Designing a nanobody against a Curtobacterium CdiI immunity protein

The surface our binder covers is a patch of helices and connecting loops, rich in aromatic rings and dotted with acidic side chains. It belongs to a CdiI immunity protein domain-containing protein from Curtobacterium, and the sequence here may be a single domain of it. All structures and binding effects below come from computation, with nothing measured.

Target sequence: MTGLTEIGYENYSEAIPLLGGFLENLYQYWWDDYSSVADYVDFYIDGLSREELAGMSKEFVSLGADGAEGREVDAFLRRMNANYRLGSGSGRALLREVGKRVKELADGAVPKVFD

Starting nanobody: QVQLQESGGGLVQAGGSLRLSCTTSGFTAGLKAISWFRQAPGEEREFVGAIRIKDGSTDYADSVKGRFTISRDNAKNTFYLQMNSLKTEDTAVYYCAAAFNPRPYDPELYGYWGQGTQVTVSS

The two are predicted to dock like this:
């Protein structure tokens, strides 16, 4: 059991090494380069093995974020140094979109190709 | 978190050659490229070149194209910058950086840098 309230930039590697790596690499202004975080997921996972992608999806599930309060999600993302466009509920919406897309890709969806 | 350490800098005569190394350690899932930058005193960091992890393709700044070559040794997680036909204007601190971003030439998009290694080219 991993708690959303305990994981951050300094300690994520034991619980969510793959998902945590993604979140800490949500760079400043990524939203100017991609129309959605799902598009950035497709870019990011290019070159990950099938095992790594499946692991990333399992890590999202183990995080337990689906039931978490929005402010708890925002605090988690802040501890992960994740950048995202601010707005009411934006951190919760972002994390849900990441989890959904990772699961789709792990289930065989074809990622977008970027140049 | 990925960690990087540069080595191989030094003093070299113009026209000479030098090979820099960048050793990577730590988490590397999602790594897109290893990039080299350089910074002369009073200047902003300047893109030198990059090697893509996916296919090993390289890209170089015009100022070094044809003189510098980036390569990788997968067995050691080590990347090299071979610098030939060095000029005095190549004098700088050289940095390697890990790219998880789509624009490897933009230093503002990087969160993972080595500490740098000094290259000094004397005339």
């Amino acid at each position: 059991m991993t708690g959303l309230t305990e994981i951050g930039y300094e300690n994520y590697s034991e619980a969510i090494p793959l998902l945590g790596g993604f979140l800490e690499n949500l760079y400043q202004y990524w939203w100017d380069d991609y129309s959605s975080v799902a598009d950035y997921v497709d870019f990011y996972i290019d070159g990950l093995s099938r095992e790594e992608l499946a692991g990333m999806s399992k890590e999202f599930v183990s995080l337990g974020a689906d039931g978490a309060e929005g402010r708890e999600v925002d605090a988690f993302l802040r501890r992960m140094n994740a950048n995202y466009r601010l707005g009411s509920g934006s951190g919760r919406a972002l994390l849900r979109e990441v989890g959904k897309r990772v699961k789709e890709l792990a289930d065989g969806a074809v990622p977008k190709v970027f140049d | 978190q990925v960690q990087l350490q540069e080595s191989g800098g030094g003093l070299v005569q113009a026209g000479g050659s030098l090979r820099l190394s960048c050793t990577t350690s730590g988490f590397t899932a999602g790594l897109k490229a290893i990039s080299w930058f350089r910074q002369a005193p009073g200047e902003e960091r300047e893109f030198v070149g990059a090697i893509r992890i996916k296919d090993g393709s390289t890209d170089y700044a015009d100022s070094v194209k044809g003189r510098f070559t980036i390569s990788r040794d997968n067995a050691k997680n080590t990347f090299y910058l071979q610098m030939n036909s060095l000029k005095t204007e190549d004098t700088a601190v050289y940095y390697c950086a890990a790219a998880f971003n789509p624009r490897p030439y933009d230093p503002e998009l990087y969160g993972y840098w080595g500490q740098g290694t000094q290259v000094t080219v004397s005339s």

Residues are numbered sequentially along each chain, without an antibody numbering scheme. At the start, the binder's CDR1 loop lays Lys32 against target Phe43 and Tyr44, while Lys54 in CDR2 forms a salt bridge with target Asp46. CDR3 spreads over target residues including Asn25, Tyr27 and Asp33. Each round edits the baseline, meaning the best binder so far.

What happens if we edit Phe100 to Leu in CDR3?

Prediction: Binding is much weaker. Phe100 rests against target Asn25 and hydrogen-bonds through its backbone to target Tyr40, whereas the leucine variant cannot be placed reliably. Leucine is also hydrophobic, so the size or flatness of the ring may be what matters.

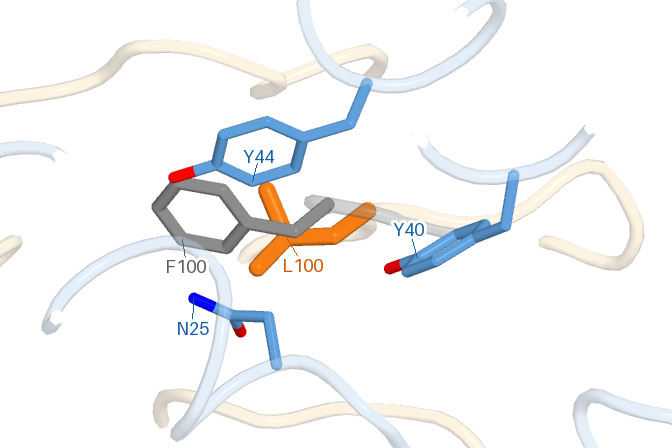
Phe100 to Leu, with the old side chain gray, the new one orange, and target Asn25, Tyr40 and Tyr44 blue. Only one of the repeated predictions is pictured each time, with dashes for its possible hydrogen bonds; the text counts only contacts that most of the models share.

What about two edits together, Phe27 to Ile in CDR1 and Asn101 to His in CDR3?

Prediction: The pair is advantageous and enters the baseline. Binder position 27 trades target Leu18 and Gly21 for Pro17, while His101 lies against target Tyr27 as the asparagine does. The binder's Phe100 gains contact with target Tyr44, and its Pro102 loses target Asp33. We cannot credit either edit alone.

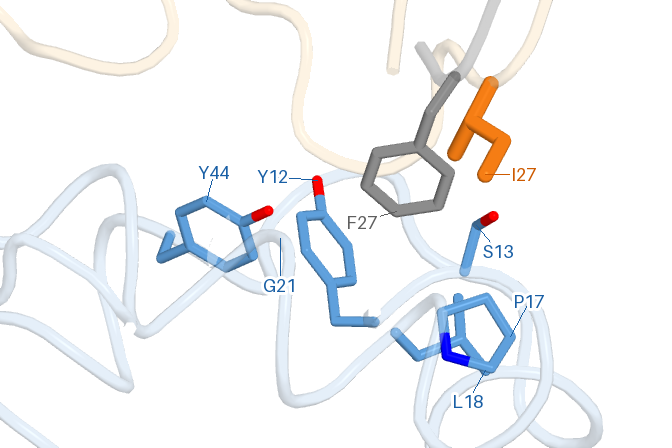
Phe27 to Ile, with target Tyr12, Ser13, Pro17, Leu18, Gly21 and Tyr44.

How does a larger side chain fare in CDR3, with Leu109 to Trp?

Prediction: This is very damaging. Both residues touch target Tyr27, but binder Phe100 loses target Tyr44, even as binder Gln1 gains a backbone hydrogen bond to target Tyr12. The bulky indole may shift how the nanobody sits.

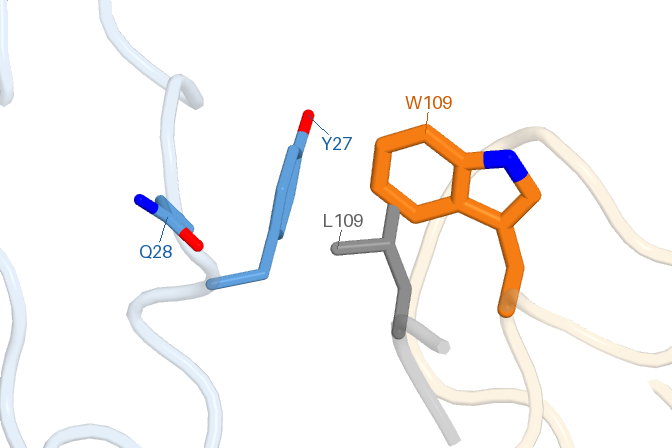
Leu109 to Trp beside target Tyr27 and Gln28.

Suppose we change Gly30 to Glu in CDR1. What follows?

Prediction: Binding weakens sharply. The glycine only grazes target Tyr44 and Leu48, and with glutamate no dependable bound arrangement emerges. Space is probably limited here, and nearby target Asp46 may also repel the charge.

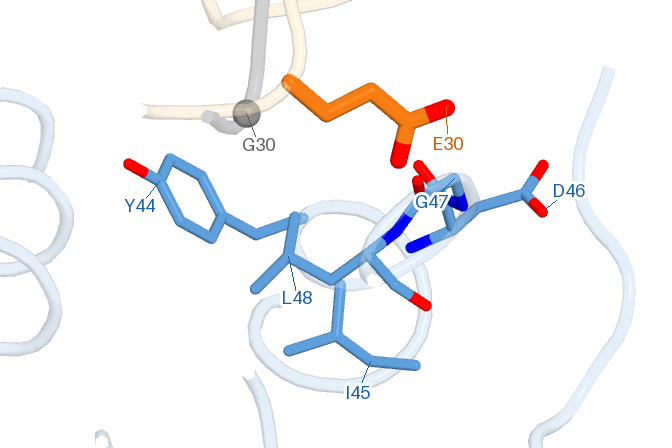
Gly30 to Glu, laid onto the earlier design's pose, with target Tyr44 through Leu48.

What does removing a CDR3 charge do, with Arg103 to Asn?

Prediction: Binding is weaker. Arginine forms a salt bridge with target Asp33, while the shorter, neutral asparagine finds no lasting partner. New contacts from binder Gln1 and Ile27 to target Tyr12 and Ser13 apparently fail to compensate.

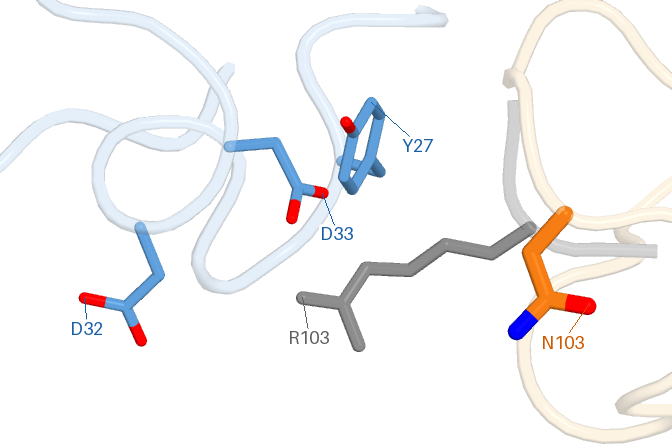
Arg103 to Asn near target Tyr27, Asp32 and Asp33.

What would you expect from Ala29 to Val in CDR1?

Prediction: The edit is damaging. Valine keeps alanine's contact with target Leu48 and adds target Leu18, so the contacts do not explain the loss. Touching more of the target need not improve a design.

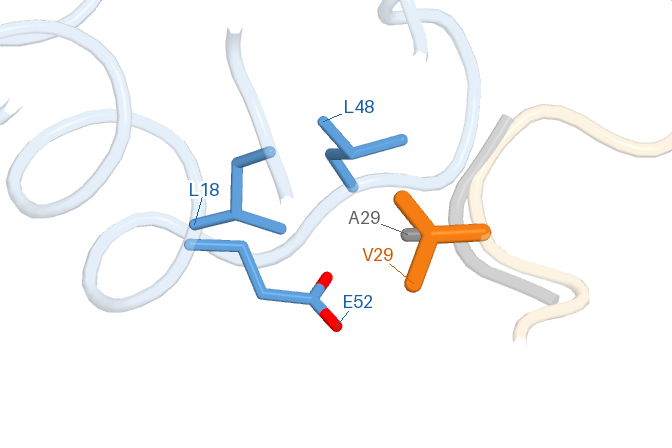
Ala29 to Val with target Leu18, Leu48 and Glu52.

And if we put a ring into CDR1, with Gly30 to Tyr?

Prediction: Binding is far weaker. Glycine's light touch on target Tyr44 and Leu48 gives way to a complex that cannot be modelled with confidence. Since tyrosine is uncharged, size looks like the problem it shares with glutamate.

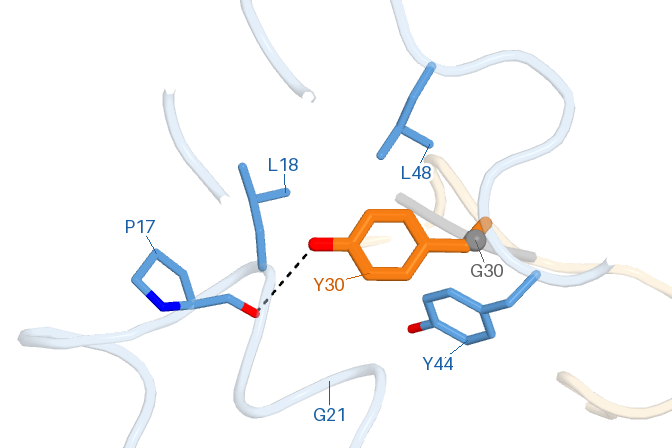
Gly30 to Tyr with target Pro17, Leu18, Gly21, Tyr44 and Leu48.

How does CDR3 respond to Pro102 to Trp?

Prediction: The variant binds more weakly. Proline nestles among target Tyr27, Tyr34 and Phe43, but tryptophan keeps only Phe43, and binder Leu109 also loses target Tyr27. Proline's compact ring often sits well on aromatic faces, and it probably fits this cluster better.

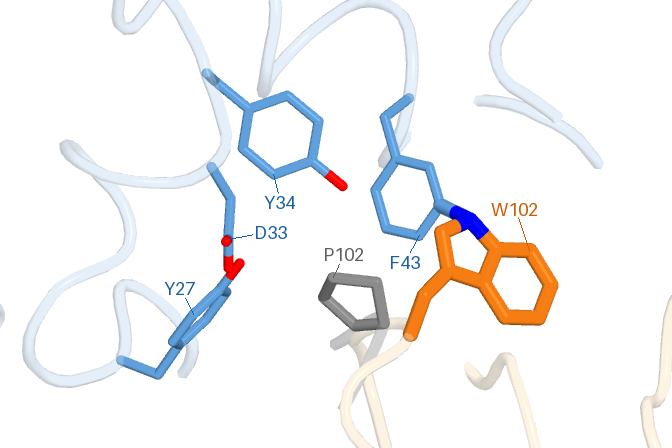
Pro102 to Trp with target Tyr27, Asp33, Tyr34 and Phe43.

Over in CDR2, what comes of Asp55 to Asn?

Prediction: It is tolerated, with binding about the same, and the baseline keeps Asp55. Neither side chain holds a contact with the target, which may be why the charge matters little.

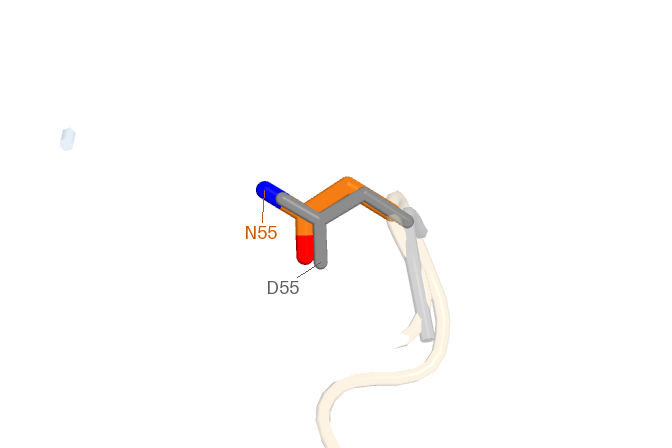
Asp55 to Asn, with no target residue close enough to draw.

What do you make of Gly30 to Ala in CDR1?

Prediction: Binding is stronger, and Ala30 joins the baseline. Where glycine merely brushes target Tyr44 and Leu48, alanine settles against Tyr44. Taken with glutamate and tyrosine, this suggests a gap with room for a methyl group and little more.

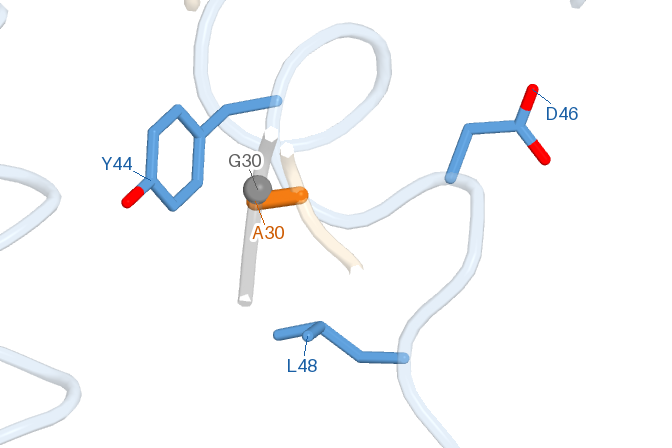
Gly30 to Ala beside target Tyr44, Asp46 and Leu48.

Next door, what is the effect of Leu31 to Met?

Prediction: The swap is highly damaging. Neither residue steadily touches the target, so the contacts offer no explanation. Leucine may help support the shape of CDR1.

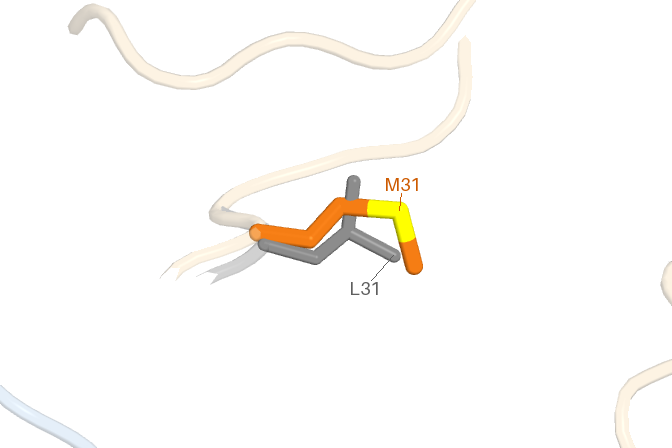
Leu31 to Met, with no target residue near enough to show.

Back in CDR3, where does Pro104 to Ile take us?

Prediction: It is advantageous, so we carry Ile104 forward. Neither residue engages the target, yet binder His101 now reaches target Tyr40, and binder Tyr112 leans on target Asn25. Releasing proline's backbone constraint may let the loop seat itself better.

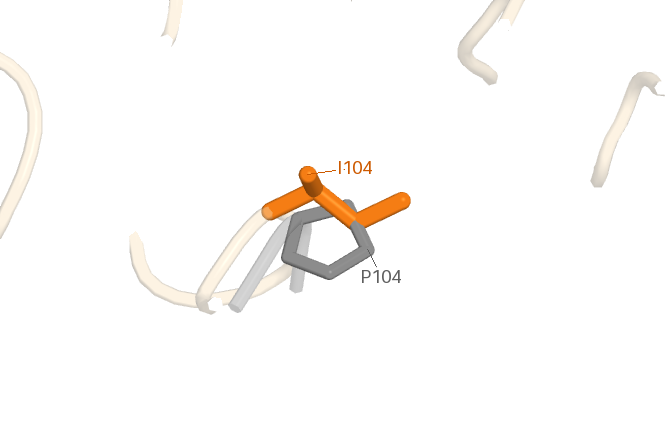
Pro104 to Ile, with no target residue within drawing range.

What if we trim a CDR3 side chain, with His101 to Ala?

Prediction: Binding becomes weaker. Histidine spans target Tyr27 and Tyr40, whereas alanine reaches only Tyr27. Binder Arg103 also slips off target Tyr27, although binder Phe100 and Leu109 pick up target Tyr44 and Tyr27 respectively. The histidine ring seems useful as a bridge between the tyrosines.

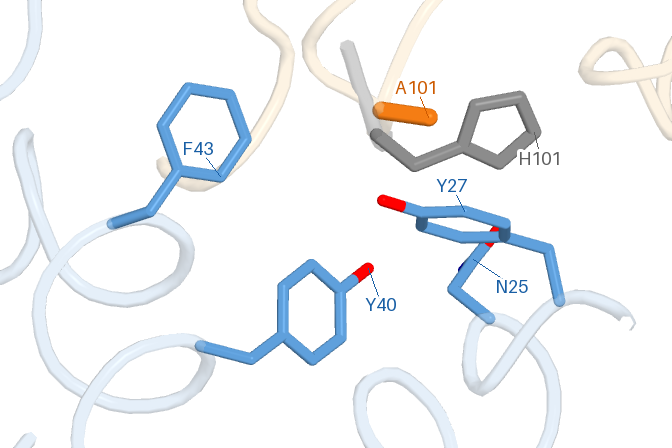
His101 to Ala with target Asn25, Tyr27, Tyr40 and Phe43.

How about an acid in the same loop, Pro102 to Glu?

Prediction: Much weaker binding results. Of proline's partners, target Tyr27, Tyr34 and Phe43, glutamate packs only against Phe43. It hydrogen-bonds to Tyr34 but brings its negative charge close to target Asp33. Repulsion and lost packing plausibly outweigh the new bond.

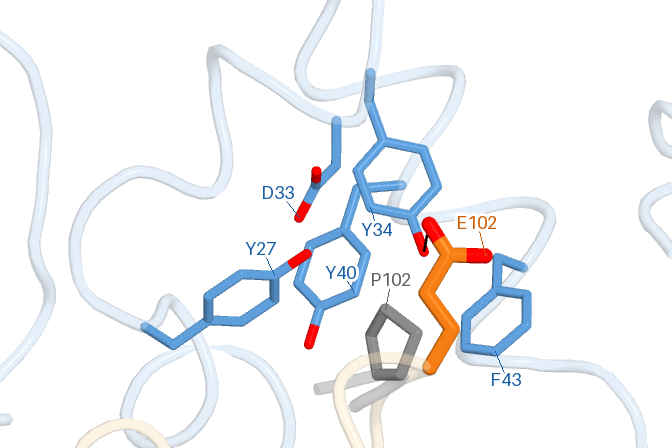
Pro102 to Glu with target Tyr27, Asp33, Tyr34, Tyr40 and Phe43.

What happens when His101 to Phe is combined with Arg103 to Asn in CDR3?

Prediction: Together they are severely damaging. In the baseline, His101 touches target Tyr27 and Tyr40, while Arg103 touches Tyr27 and pairs with target Asp33. The variant has no trustworthy placement. Asn103 is unfavorable alone in an earlier baseline, so we cannot tell what Phe101 contributes.

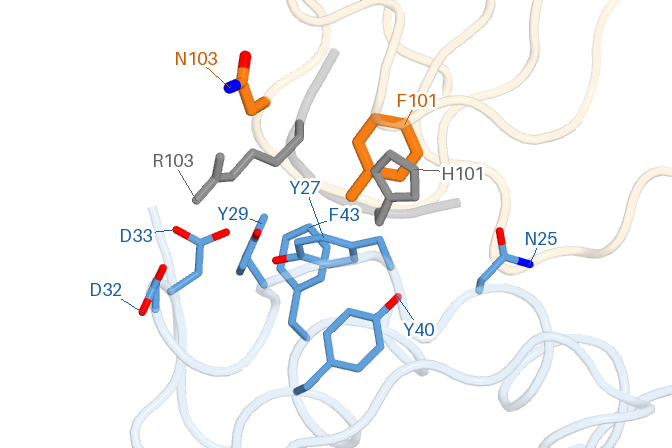
His101 to Phe and Arg103 to Asn, with target residues including Tyr27, Asp33 and Tyr40.

And another CDR3 pair, Arg103 to Glu with Leu109 to Phe?

Prediction: Binding is greatly weakened. Arg103 pairs with target Asp33 and Leu109 now just skims target Gln28, but the variant's position is too uncertain to assign contacts. An acid facing Asp33 is a likely liability, though this round does not separate the edits.

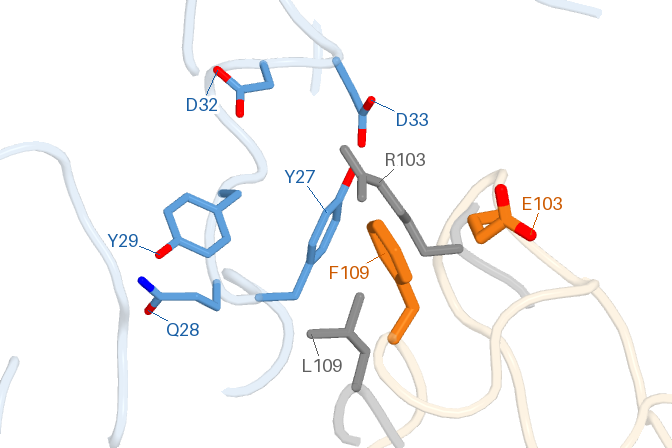
Arg103 to Glu and Leu109 to Phe, with target Tyr27, Gln28, Tyr29, Asp32 and Asp33.

What does a small polar residue do in CDR3, with Phe100 to Ser?

Prediction: It leaves binding far weaker. Serine still touches target Asn25, but binder Tyr112 loses both its hydrogen bond and its packing there. With the leucine result, this suggests that the phenyl ring organizes the neighboring interface.

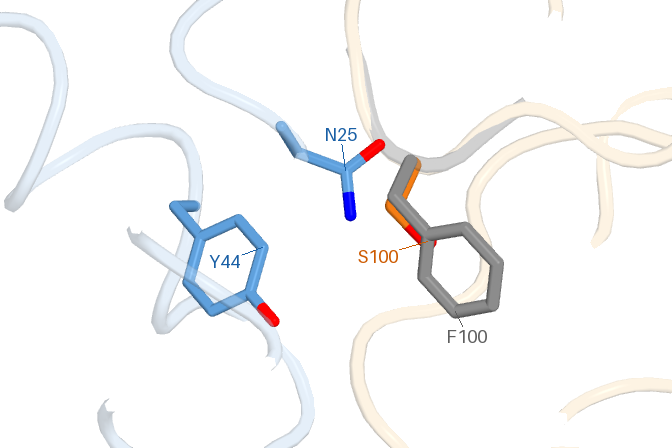
Phe100 to Ser beside target Asn25 and Tyr44.

What follows from Lys32 to Asn in CDR1 together with Tyr112 to Ala in CDR3?

Prediction: The combination is very damaging. Lys32 hydrogen-bonds to the backbone of target Phe43, Tyr44 and Asp46 and lies along the aromatic residues, while asparagine retains only packing against Phe43. Tyr112 packs and hydrogen-bonds with target Glu24 and Asn25, and alanine holds neither. Both replacements probably lack the reach, but their shares of the loss are unknown.

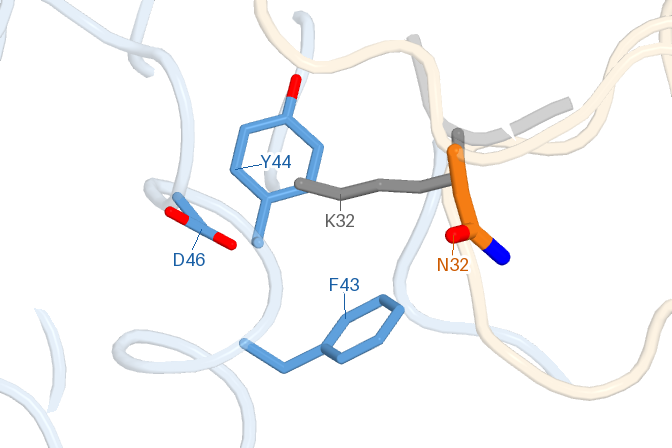
Lys32 to Asn with target Phe43, Tyr44 and Asp46.

The best design overall carries Phe27 to Ile, Gly30 to Ala, Asn101 to His and Pro104 to Ile. Its predicted binding is much stronger than that of the starting nanobody, and its interface is modelled with confidence.

Final sequence: QVQLQESGGGLVQAGGSLRLSCTTSGITAALKAISWFRQAPGEEREFVGAIRIKDGSTDYADSVKGRFTISRDNAKNTFYLQMNSLKTEDTAVYYCAAAFHPRIYDPELYGYWGQGTQVTVSS

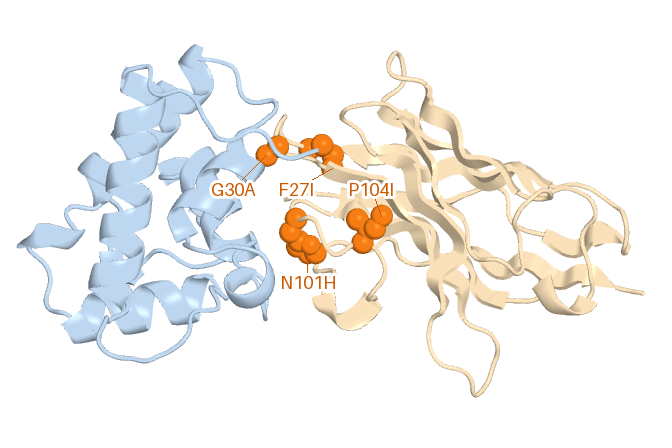
The final complex, with the target pale blue, the binder pale orange and the side chains that differ from the start as orange spheres.

So what does this target want from a binder? In CDR3, the predictions favor an aromatic Phe100 against target Asn25, His101 between target Tyr27 and Tyr40, and a compact Pro102 in the target's aromatic cluster. They also favor a long, positive Arg103 facing target Asp33, and isoleucine over proline at binder position 104, apparently for an indirect reason.

In CDR1, they favor small alanines at positions 29 and 30, against target Leu48 and Tyr44, with Leu31 left in place. The binder's Lys32 and Tyr112, tested only together, supply hydrogen bonds, and its untested Lys54 keeps a salt bridge to target Asp46. The predictions argue against large side chains at binder position 30, tryptophan at 102 or 109, loss of the ring at 100, and negative charge near target Asp33.